# Mutations in a nanobody designed against a Burkholderia PAAR domain-containing protein

Target, a PAAR domain-containing protein from Burkholderia (possibly a single domain of it): MTRSLIVLGNTSTHGGAVQTATTGLMVNGIPVAGHGDILQCPMHGPVALQASGSGMQSNGKAPIRDGDTAACGATLIASRSRVTWAG

Starting nanobody (VHH), numbered sequentially along the chain: QVQLVESGGGSVQAGGSLRLSCAASGYTSSIAAWAWFRQAPGKGDERVAVIERSSGSTNYADSVKGRFTISQDNAKNTVYLQMNSLKPEDTALYYCASVTRIGPPTYKTNWGQGTQVTVSS

The predicted pose of the binder on its target:
């Protein structure tokens, strides 16, 4: 199942925004976040993103996809009509 | 699957109000959260508001805080955006999203097609 990639600035079900995106991948010029990158959550402060992917990696980090979660339980929301990553 | 249909957009003068609705159909019991986004001409998508279904917890973009209110009616599988004190800067295509559970721990965002809001000065 493919799902859109999470990029710098994407929000979550808690609000806030992805503040780091260190995979080295780009979607439309915007960096793609990976496992261990940070969501700045308004409820919980900085929390790590958790990849659900199959193990395909860039810069040693699995990319975060739409619907993946942060350590606080927030669910990440990708931009619409974006590049997808097979899990 | 969940399908989303927005309504309630239109043209208003600055200072006016509009109420947007987004009705969901399909596997609506799996919806865990709702959101409203907007896209102004020549700009990227901006998250306007989110609401968690079970808790009712909300979060707003700073640019709309105090003027916009997100609410839900779970019996009708509908999310609303009440927009008051509208400004020309609020002109955008507004679209709703649902975050649905598709299998633990996996979620997916579903998108509506959008409804245009135009605020003239």
């Amino acid at each position: 199942m493919t799902r859109s990639l999470i990029v710098l600035g994407n929000t979550s079900t808690h609000g806030g925004a992805v503040q780091t995106a260190t995979t080295g991948l780009m979607v439309n010029g915007i960096p793609v976040a990976g496992h261990g990158d940070i969501l700045q959550c308004p409820m919980h402060g900085p929390v790590a993103l958790q990849a659900s992917g199959s193990g395909m990696q860039s810069n040693g980090k699995a990319p975060i996809r739409d619907g993946d979660t942060a350590a606080c339980g927030a669910t990440l929301i990708a931009s619409r009509s974006r590049v997808t990553w097979a899990g | 699957q969940v399908q989303l249909v927005e309504s309630g957009g239109g043209s208003v003068q600055a200072g006016g109000s509009l109420r947007l609705s987004c009705a969901a159909s399909g596997y609506t019991s799996s919806i865990a959260a709702w959101a409203w986004f907007r896209q102004a001409p020549g700009k990227g998508d901006e998250r306007v508001a989110v609401i968690e279904r079970s808790s009712g917890s909300t979060n707003y973009a700073d640019s709309v805080k105090g003027r916009f209110t997100i609410s839900q009616d779970n019996a009708k599988n509908t999310v609303y955006l009440q927009m008051n004190s509208l400004k020309p800067e609020d002109t955008a295509l507004y679209y709703c999203a649902s975050v649905t559970r598709i299998g633990p721990p996996t979620y997916k965002t579903n998108w509506g097609q959008g409804t245009q809001v135009t605020v003239s000065s």

All structures and effects on binding described here are computed predictions, not experimental measurements.

## A33L

Ala33, in CDR1 of the binder, rests against target Thr13. A33L likely makes the binder much looser than the template (the best design so far, here the starting nanobody). The mutant has no reliable binding pose, so its contacts cannot be read. A plausible explanation is that the space beside Thr13 fits a methyl group but not a branched leucine.

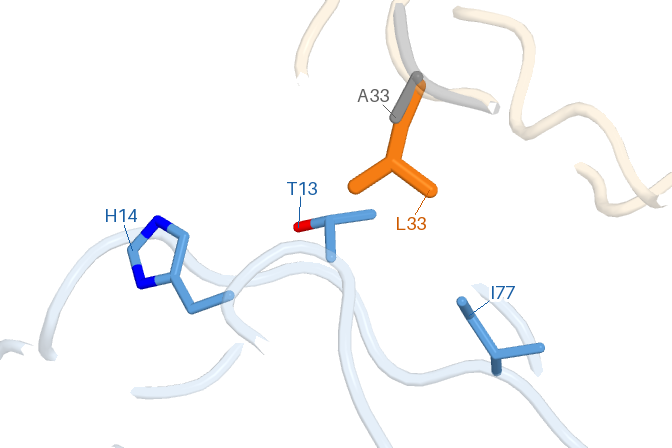
A33L overlaid on the template's pose near target Thr13, His14 and Ile77, with the old side chain gray, the new one orange and target residues blue. These views use one predicted model apiece and draw its polar contacts as dashes; some don't hold up in repeat predictions, and the text doesn't count them.

## V50Q

Binder Val50, in CDR2, grazes the target loop from Ser12 to Gly15. The V50Q variant is predicted to bind far worse and is dropped. No dependable pose emerges. Glutamine is longer than valine, and its amide may be confined against the loop without suitable hydrogen-bond partners.

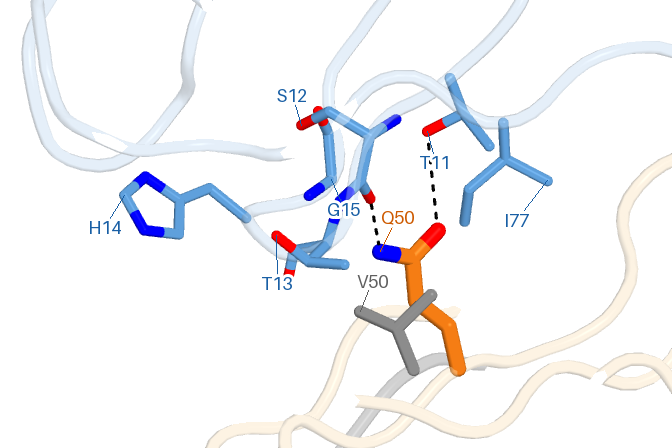
V50Q beside target residues Thr11 to Gly15 and Ile77.

## K108L

Lys108, in CDR3 of the binder, makes only marginal contact with target Met1 and Asp66. With K108L, predicted binding weakens sharply. The mutant's placement on the target is uncertain, and such light contacts hardly explain so large a loss. The positive charge may matter near acidic Asp66, or leucine may disturb the conformation of CDR3.

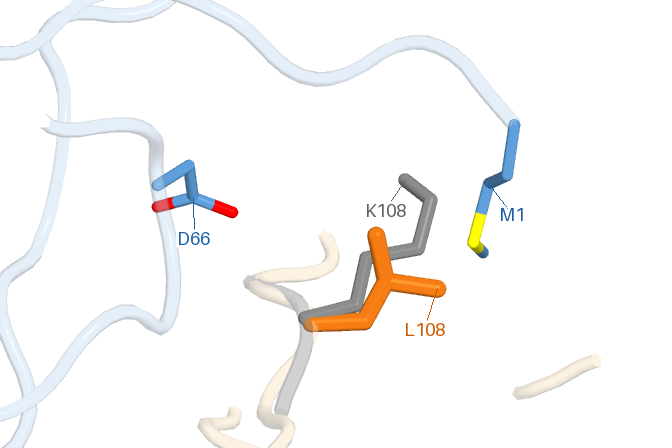
K108L superimposed on the template's pose, with target Met1 and Asp66.

## N59Y

Binder Asn59, in CDR2, lies against target His14 and Gly15. It would seem that N59Y leaves predicted affinity much lower. The complex is no longer modelled with confidence. Glycine lets a neighbor approach the target backbone closely, so a site that suits a compact amide probably lacks room for an aromatic ring.

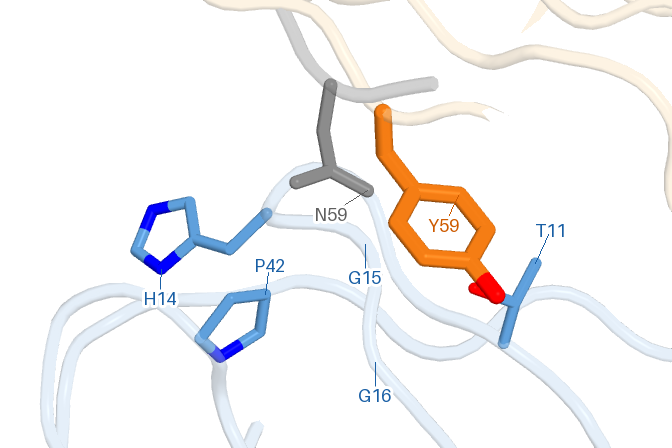
N59Y with target Thr11, His14, Gly15, Gly16 and Pro42.

## Y107L

Tyr107, in CDR3 of the binder, sits against target Gly67 and Thr75. Y107L likely makes the binder neither tighter nor looser, and the template is retained.

Leu107 covers the same target residues, which suggests that neither the aromatic ring nor its hydroxyl is essential. Elsewhere, binder Arg47 meets target Gly15 and binder Val50 settles against target Thr13. Binder Asn59 exchanges its contact with Gly15 for a hydrogen bond to the Thr13 backbone. These rearrangements bring no net predicted gain.

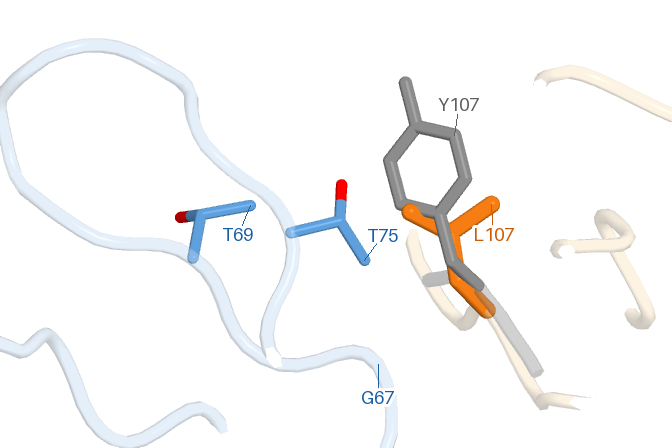
Y107L next to target Gly67, Thr69 and Thr75.

## I102F, Y107W and T109I

This mutant alters three CDR3 residues of the binder. Ile102 contacts target Met1, and Tyr107 contacts target Gly67 and Thr75. Thr109 leans on target Ile77 and hydrogen-bonds to target Asp66 through both its side chain and its backbone. The triple variant is expected to bind far worse and is discarded.

It yields no trustworthy pose. All three replacements add bulk, and T109I also removes a hydrogen-bonding hydroxyl, but this mutant alone cannot show which change is responsible.

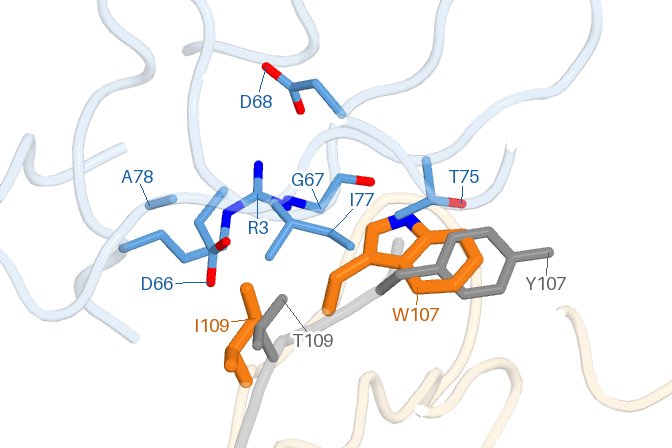
Y107W and T109I among target Arg3, Asp66, Gly67, Asp68, Thr75, Ile77 and Ala78.

## K108N

Binder Lys108, at the fringe of target Met1 and Asp66, is now replaced by a short, neutral, polar residue. With K108N, predicted binding weakens, though less severely than with K108L.

Asn108 brushes target Asp66 and Gly67, and neighboring binder Thr109 loses its contact with target Ile77. Both replacements at position 108 remove a long, positively charged side chain. Its charge or its reach may therefore help to position this stretch of CDR3.

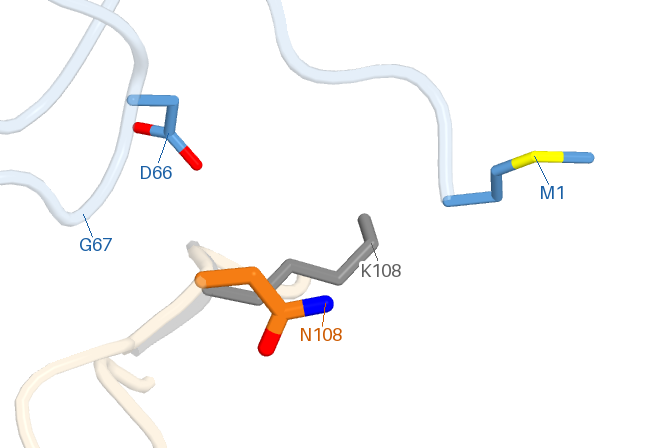
K108N near target Met1, Asp66 and Gly67.

## T109A

Binder Thr109 hydrogen-bonds to target Asp66 and rests on target Ile77, and alanine lacks the hydroxyl and outer methyl that it uses. It would seem that T109A leaves computed affinity far lower. No convincing pose is found. Alanine could still form the backbone hydrogen bond, so the loss probably reflects the missing side-chain bond, the reduced packing, or both.

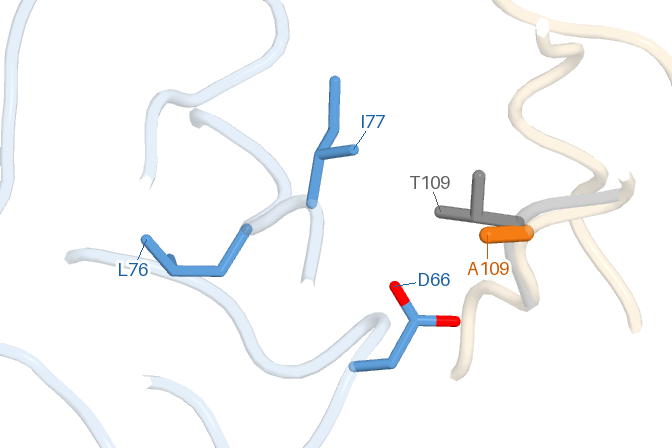
T109A placed on the template's pose, with target Asp66, Leu76 and Ile77.

## T109I

Isoleucine keeps the β-branched shape of binder Thr109 and offers more nonpolar surface to target Ile77, but has no hydroxyl for target Asp66. T109I likely makes the binder much looser than the template.

The pose is again unreliable. Since a smaller and a larger nonpolar residue both fare badly, the simplest inference is that the hydroxyl's bond to Asp66 is important. T109I alone would also suffice to explain the earlier triple mutant, leaving the effects of I102F and Y107W unknown.

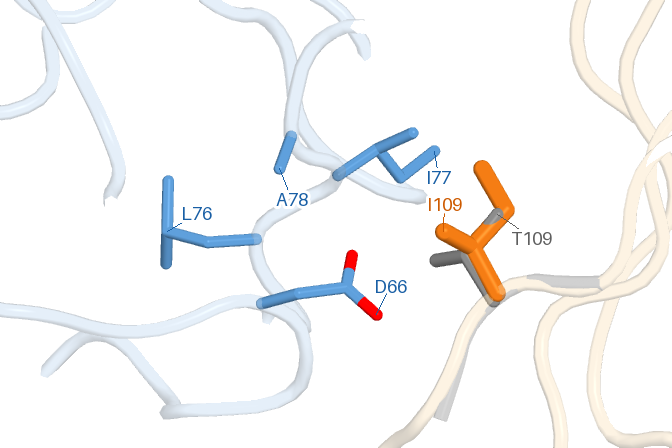
T109I overlaid on the template's pose beside target Asp66, Leu76, Ile77 and Ala78.

## V99P

Val99, near the start of the binder's CDR3, nestles among target Thr13, Thr75 and Ile77. The V99P variant is predicted to bind far worse and is not kept. It cannot be placed on the target with any certainty. Valine bridges the target's Thr13 loop and the segment bearing Thr75 and Ile77. Proline may fill this space poorly, and its constrained backbone, lacking an amide hydrogen, may distort the base of CDR3.

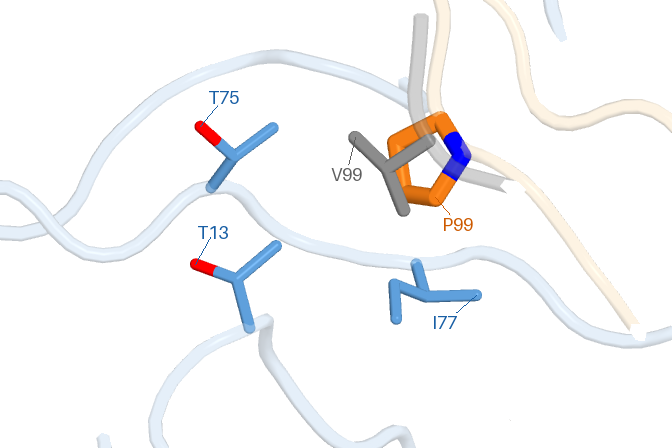
V99P with target Thr13, Thr75 and Ile77.

## E52L

Binder Glu52, in CDR2, forms a hydrogen bond with target His14. With E52L, predicted binding improves, and this mutant becomes the template.

Leu52 gives up the hydrogen bond and only skims target Thr13 and His14. Binder Val50 now rests on Thr13, binder Arg47 replaces binder Asn59 against target Gly15, and binder Asp45 gains a hydrogen bond to the backbone of target Arg80. Leucine's own contacts are too light to explain the gain. One possibility is that holding a carboxylate here, partly shielded from water, costs more than its hydrogen bond repays.

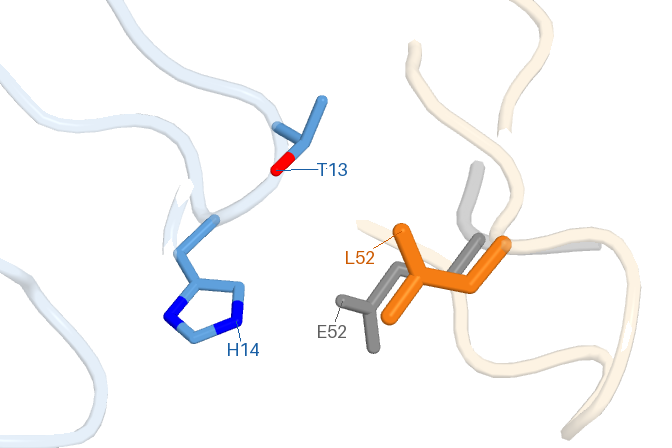
E52L beside target Thr13 and His14.

## V50Q

Glutamine is tried again at binder position 50, now in a template carrying E52L, where Val50 lies directly against target Thr13. It would seem that V50Q leaves predicted affinity far lower. As before, no credible pose results. The same loss in two backgrounds suggests that the mismatch lies at position 50 itself and does not depend on the neighboring glutamate.

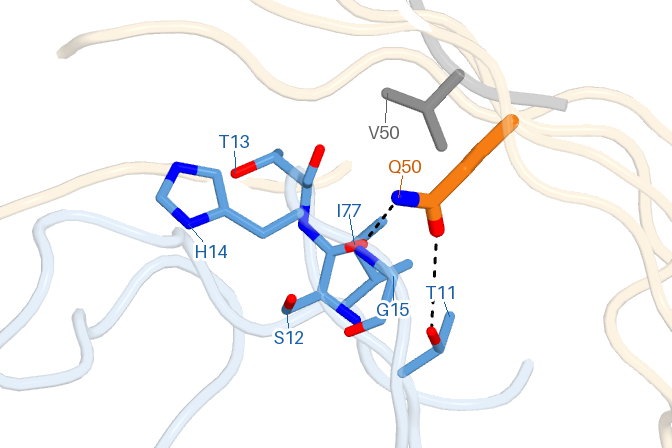
V50Q with target residues Thr11 to Gly15 and Ile77.

## V50N

Asparagine puts a shorter amide in place of binder Val50, against target Thr13. V50N likely makes the binder much looser than the template. Its binding pose is poorly defined. Because shortening the side chain does not help, length alone is an unlikely explanation. The site appears to prefer valine's nonpolar, β-branched shape, which can pack against threonine without burying polar groups.

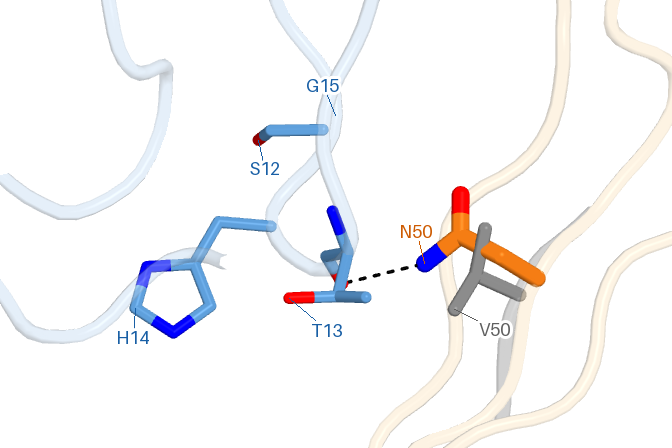
V50N beside target Ser12, Thr13, His14 and Gly15.

## T106P

Thr106, in CDR3 of the binder, contacts target Arg3. The T106P variant is predicted to bind better and is carried forward, together with E52L, as the template.

Pro106 keeps the contact with Arg3, and no new interaction accounts for the improvement. Following binder Pro105, a second proline may stiffen the loop in a shape suited to the target, reducing the flexibility that must be lost on binding.

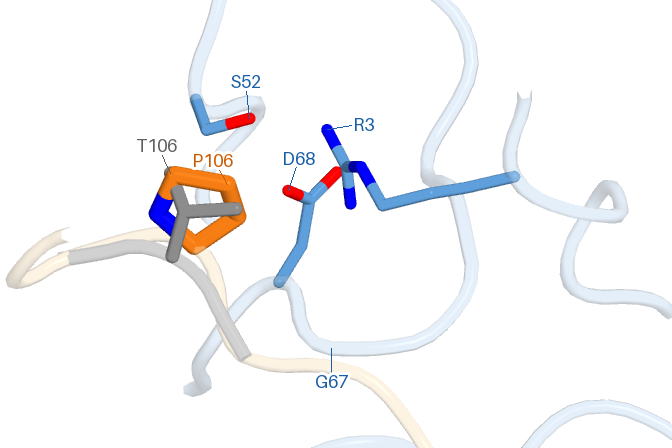
T106P among target Arg3, Ser52, Gly67 and Asp68.

## P105S, P106L and Y107L

In the binder's CDR3, Pro105 just reaches target Ser52, and Pro106 rests on target Arg3. Tyr107 lies over target Gly67, Thr69 and Thr75, with a backbone-to-backbone hydrogen bond to Gly67. With the three mutations together, predicted binding weakens greatly, and the template stands.

No well-supported pose remains. Y107L alone was neutral in the starting design, so suspicion falls on removing both prolines, which could loosen the loop. The individual effects are not separated, however, and Y107L may behave differently in this background.

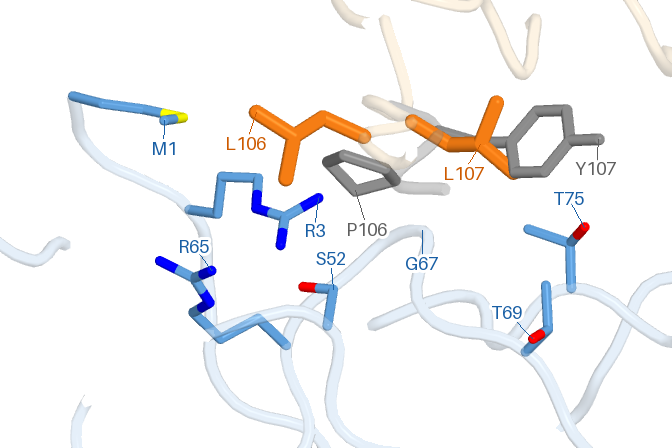
Y107L and P106L with target Met1, Arg3, Ser52, Arg65, Gly67, Thr69 and Thr75.

## G103S, Y107H and K108R

These mutations also lie in the binder's CDR3. Gly103 has no persistent contact with the target, Tyr107 covers target Gly67, Thr69 and Thr75, and Lys108 touches target Met1. It would seem that the combination leaves predicted affinity higher, and all three mutations enter the template.

Ser103 likewise makes no lasting contact. His107 no longer packs against Thr69, but retains Gly67 and Thr75, keeps the backbone bond to Gly67, and gains a hydrogen bond from its own backbone to target Arg3. Arg108 preserves the positive charge but lies near Arg3, a potentially repulsive pairing.

Binder Ala33 and Leu52 now press against target Thr13, and Leu52 also against target His14. In exchange, binder Arg47 leaves target Gly15, binder Asn59 loses a hydrogen bond to the Thr13 backbone, and binder Thr109 loses its backbone bond to target Asp66. The added packing and the bond to Arg3 may outweigh these losses, but no single mutation can be credited.

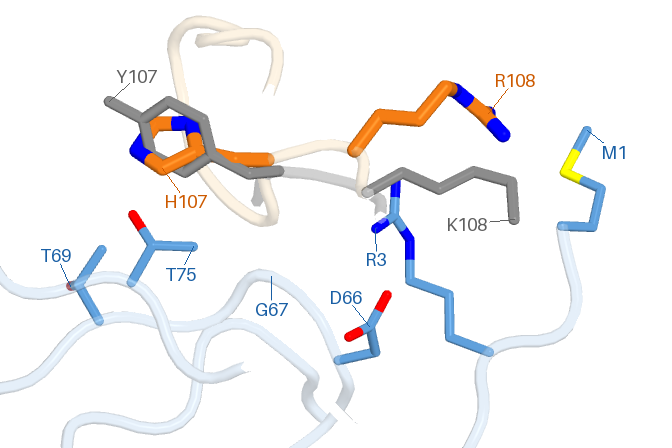
Y107H and K108R with target Met1, Arg3, Asp66, Gly67, Thr69 and Thr75.

## The resulting design

The best design overall carries E52L, G103S, T106P, Y107H and K108R. It is predicted to bind far better than the starting nanobody, and its interface is modelled with confidence.

Final sequence: QVQLVESGGGSVQAGGSLRLSCAASGYTSSIAAWAWFRQAPGKGDERVAVILRSSGSTNYADSVKGRFTISQDNAKNTVYLQMNSLKPEDTALYYCASVTRISPPPHRTNWGQGTQVTVSS

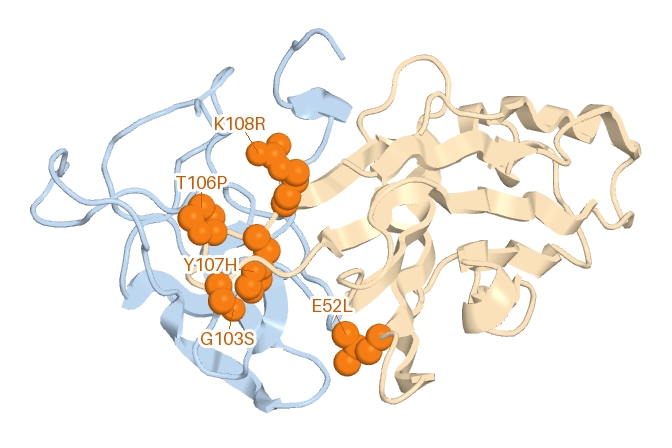
The whole final complex, with the target pale blue, the binder pale orange and side chains that differ from the start shown as orange spheres.

## What the predictions favor for this target

Around target Thr13 and His14, the predictions favor closely fitting nonpolar side chains: binder Ala33, Val50 and Leu52, with Val99 bridging to target Thr75 and Ile77. Binder Asn59, against target Gly15 and Pro42, appears to need a compact side chain.

Along target Arg3 and Asp66 to Thr69, they favor a proline-containing CDR3 that makes backbone hydrogen bonds. Binder position 107 tolerates tyrosine, leucine or, in the combination tested, histidine. Position 108 does best with a long basic residue, and position 109 with threonine, whose hydroxyl still bonds to Asp66 in the final design.

The binder's framework completes the modelled interface. Phe37, Arg47, Tyr95 and Trp111 together cover target Thr11, Ile77 and Arg80, while Asp45 bonds to the backbone of target Arg80 and Ser81. These positions were not mutated, so their preferences are untested.

The binder changes that the predictions disfavor are added bulk at 33 or 59, amides at 50, proline at 99, neutral residues at 108, loss of the hydroxyl at 109 and, less certainly, joint removal of the prolines at 105 and 106.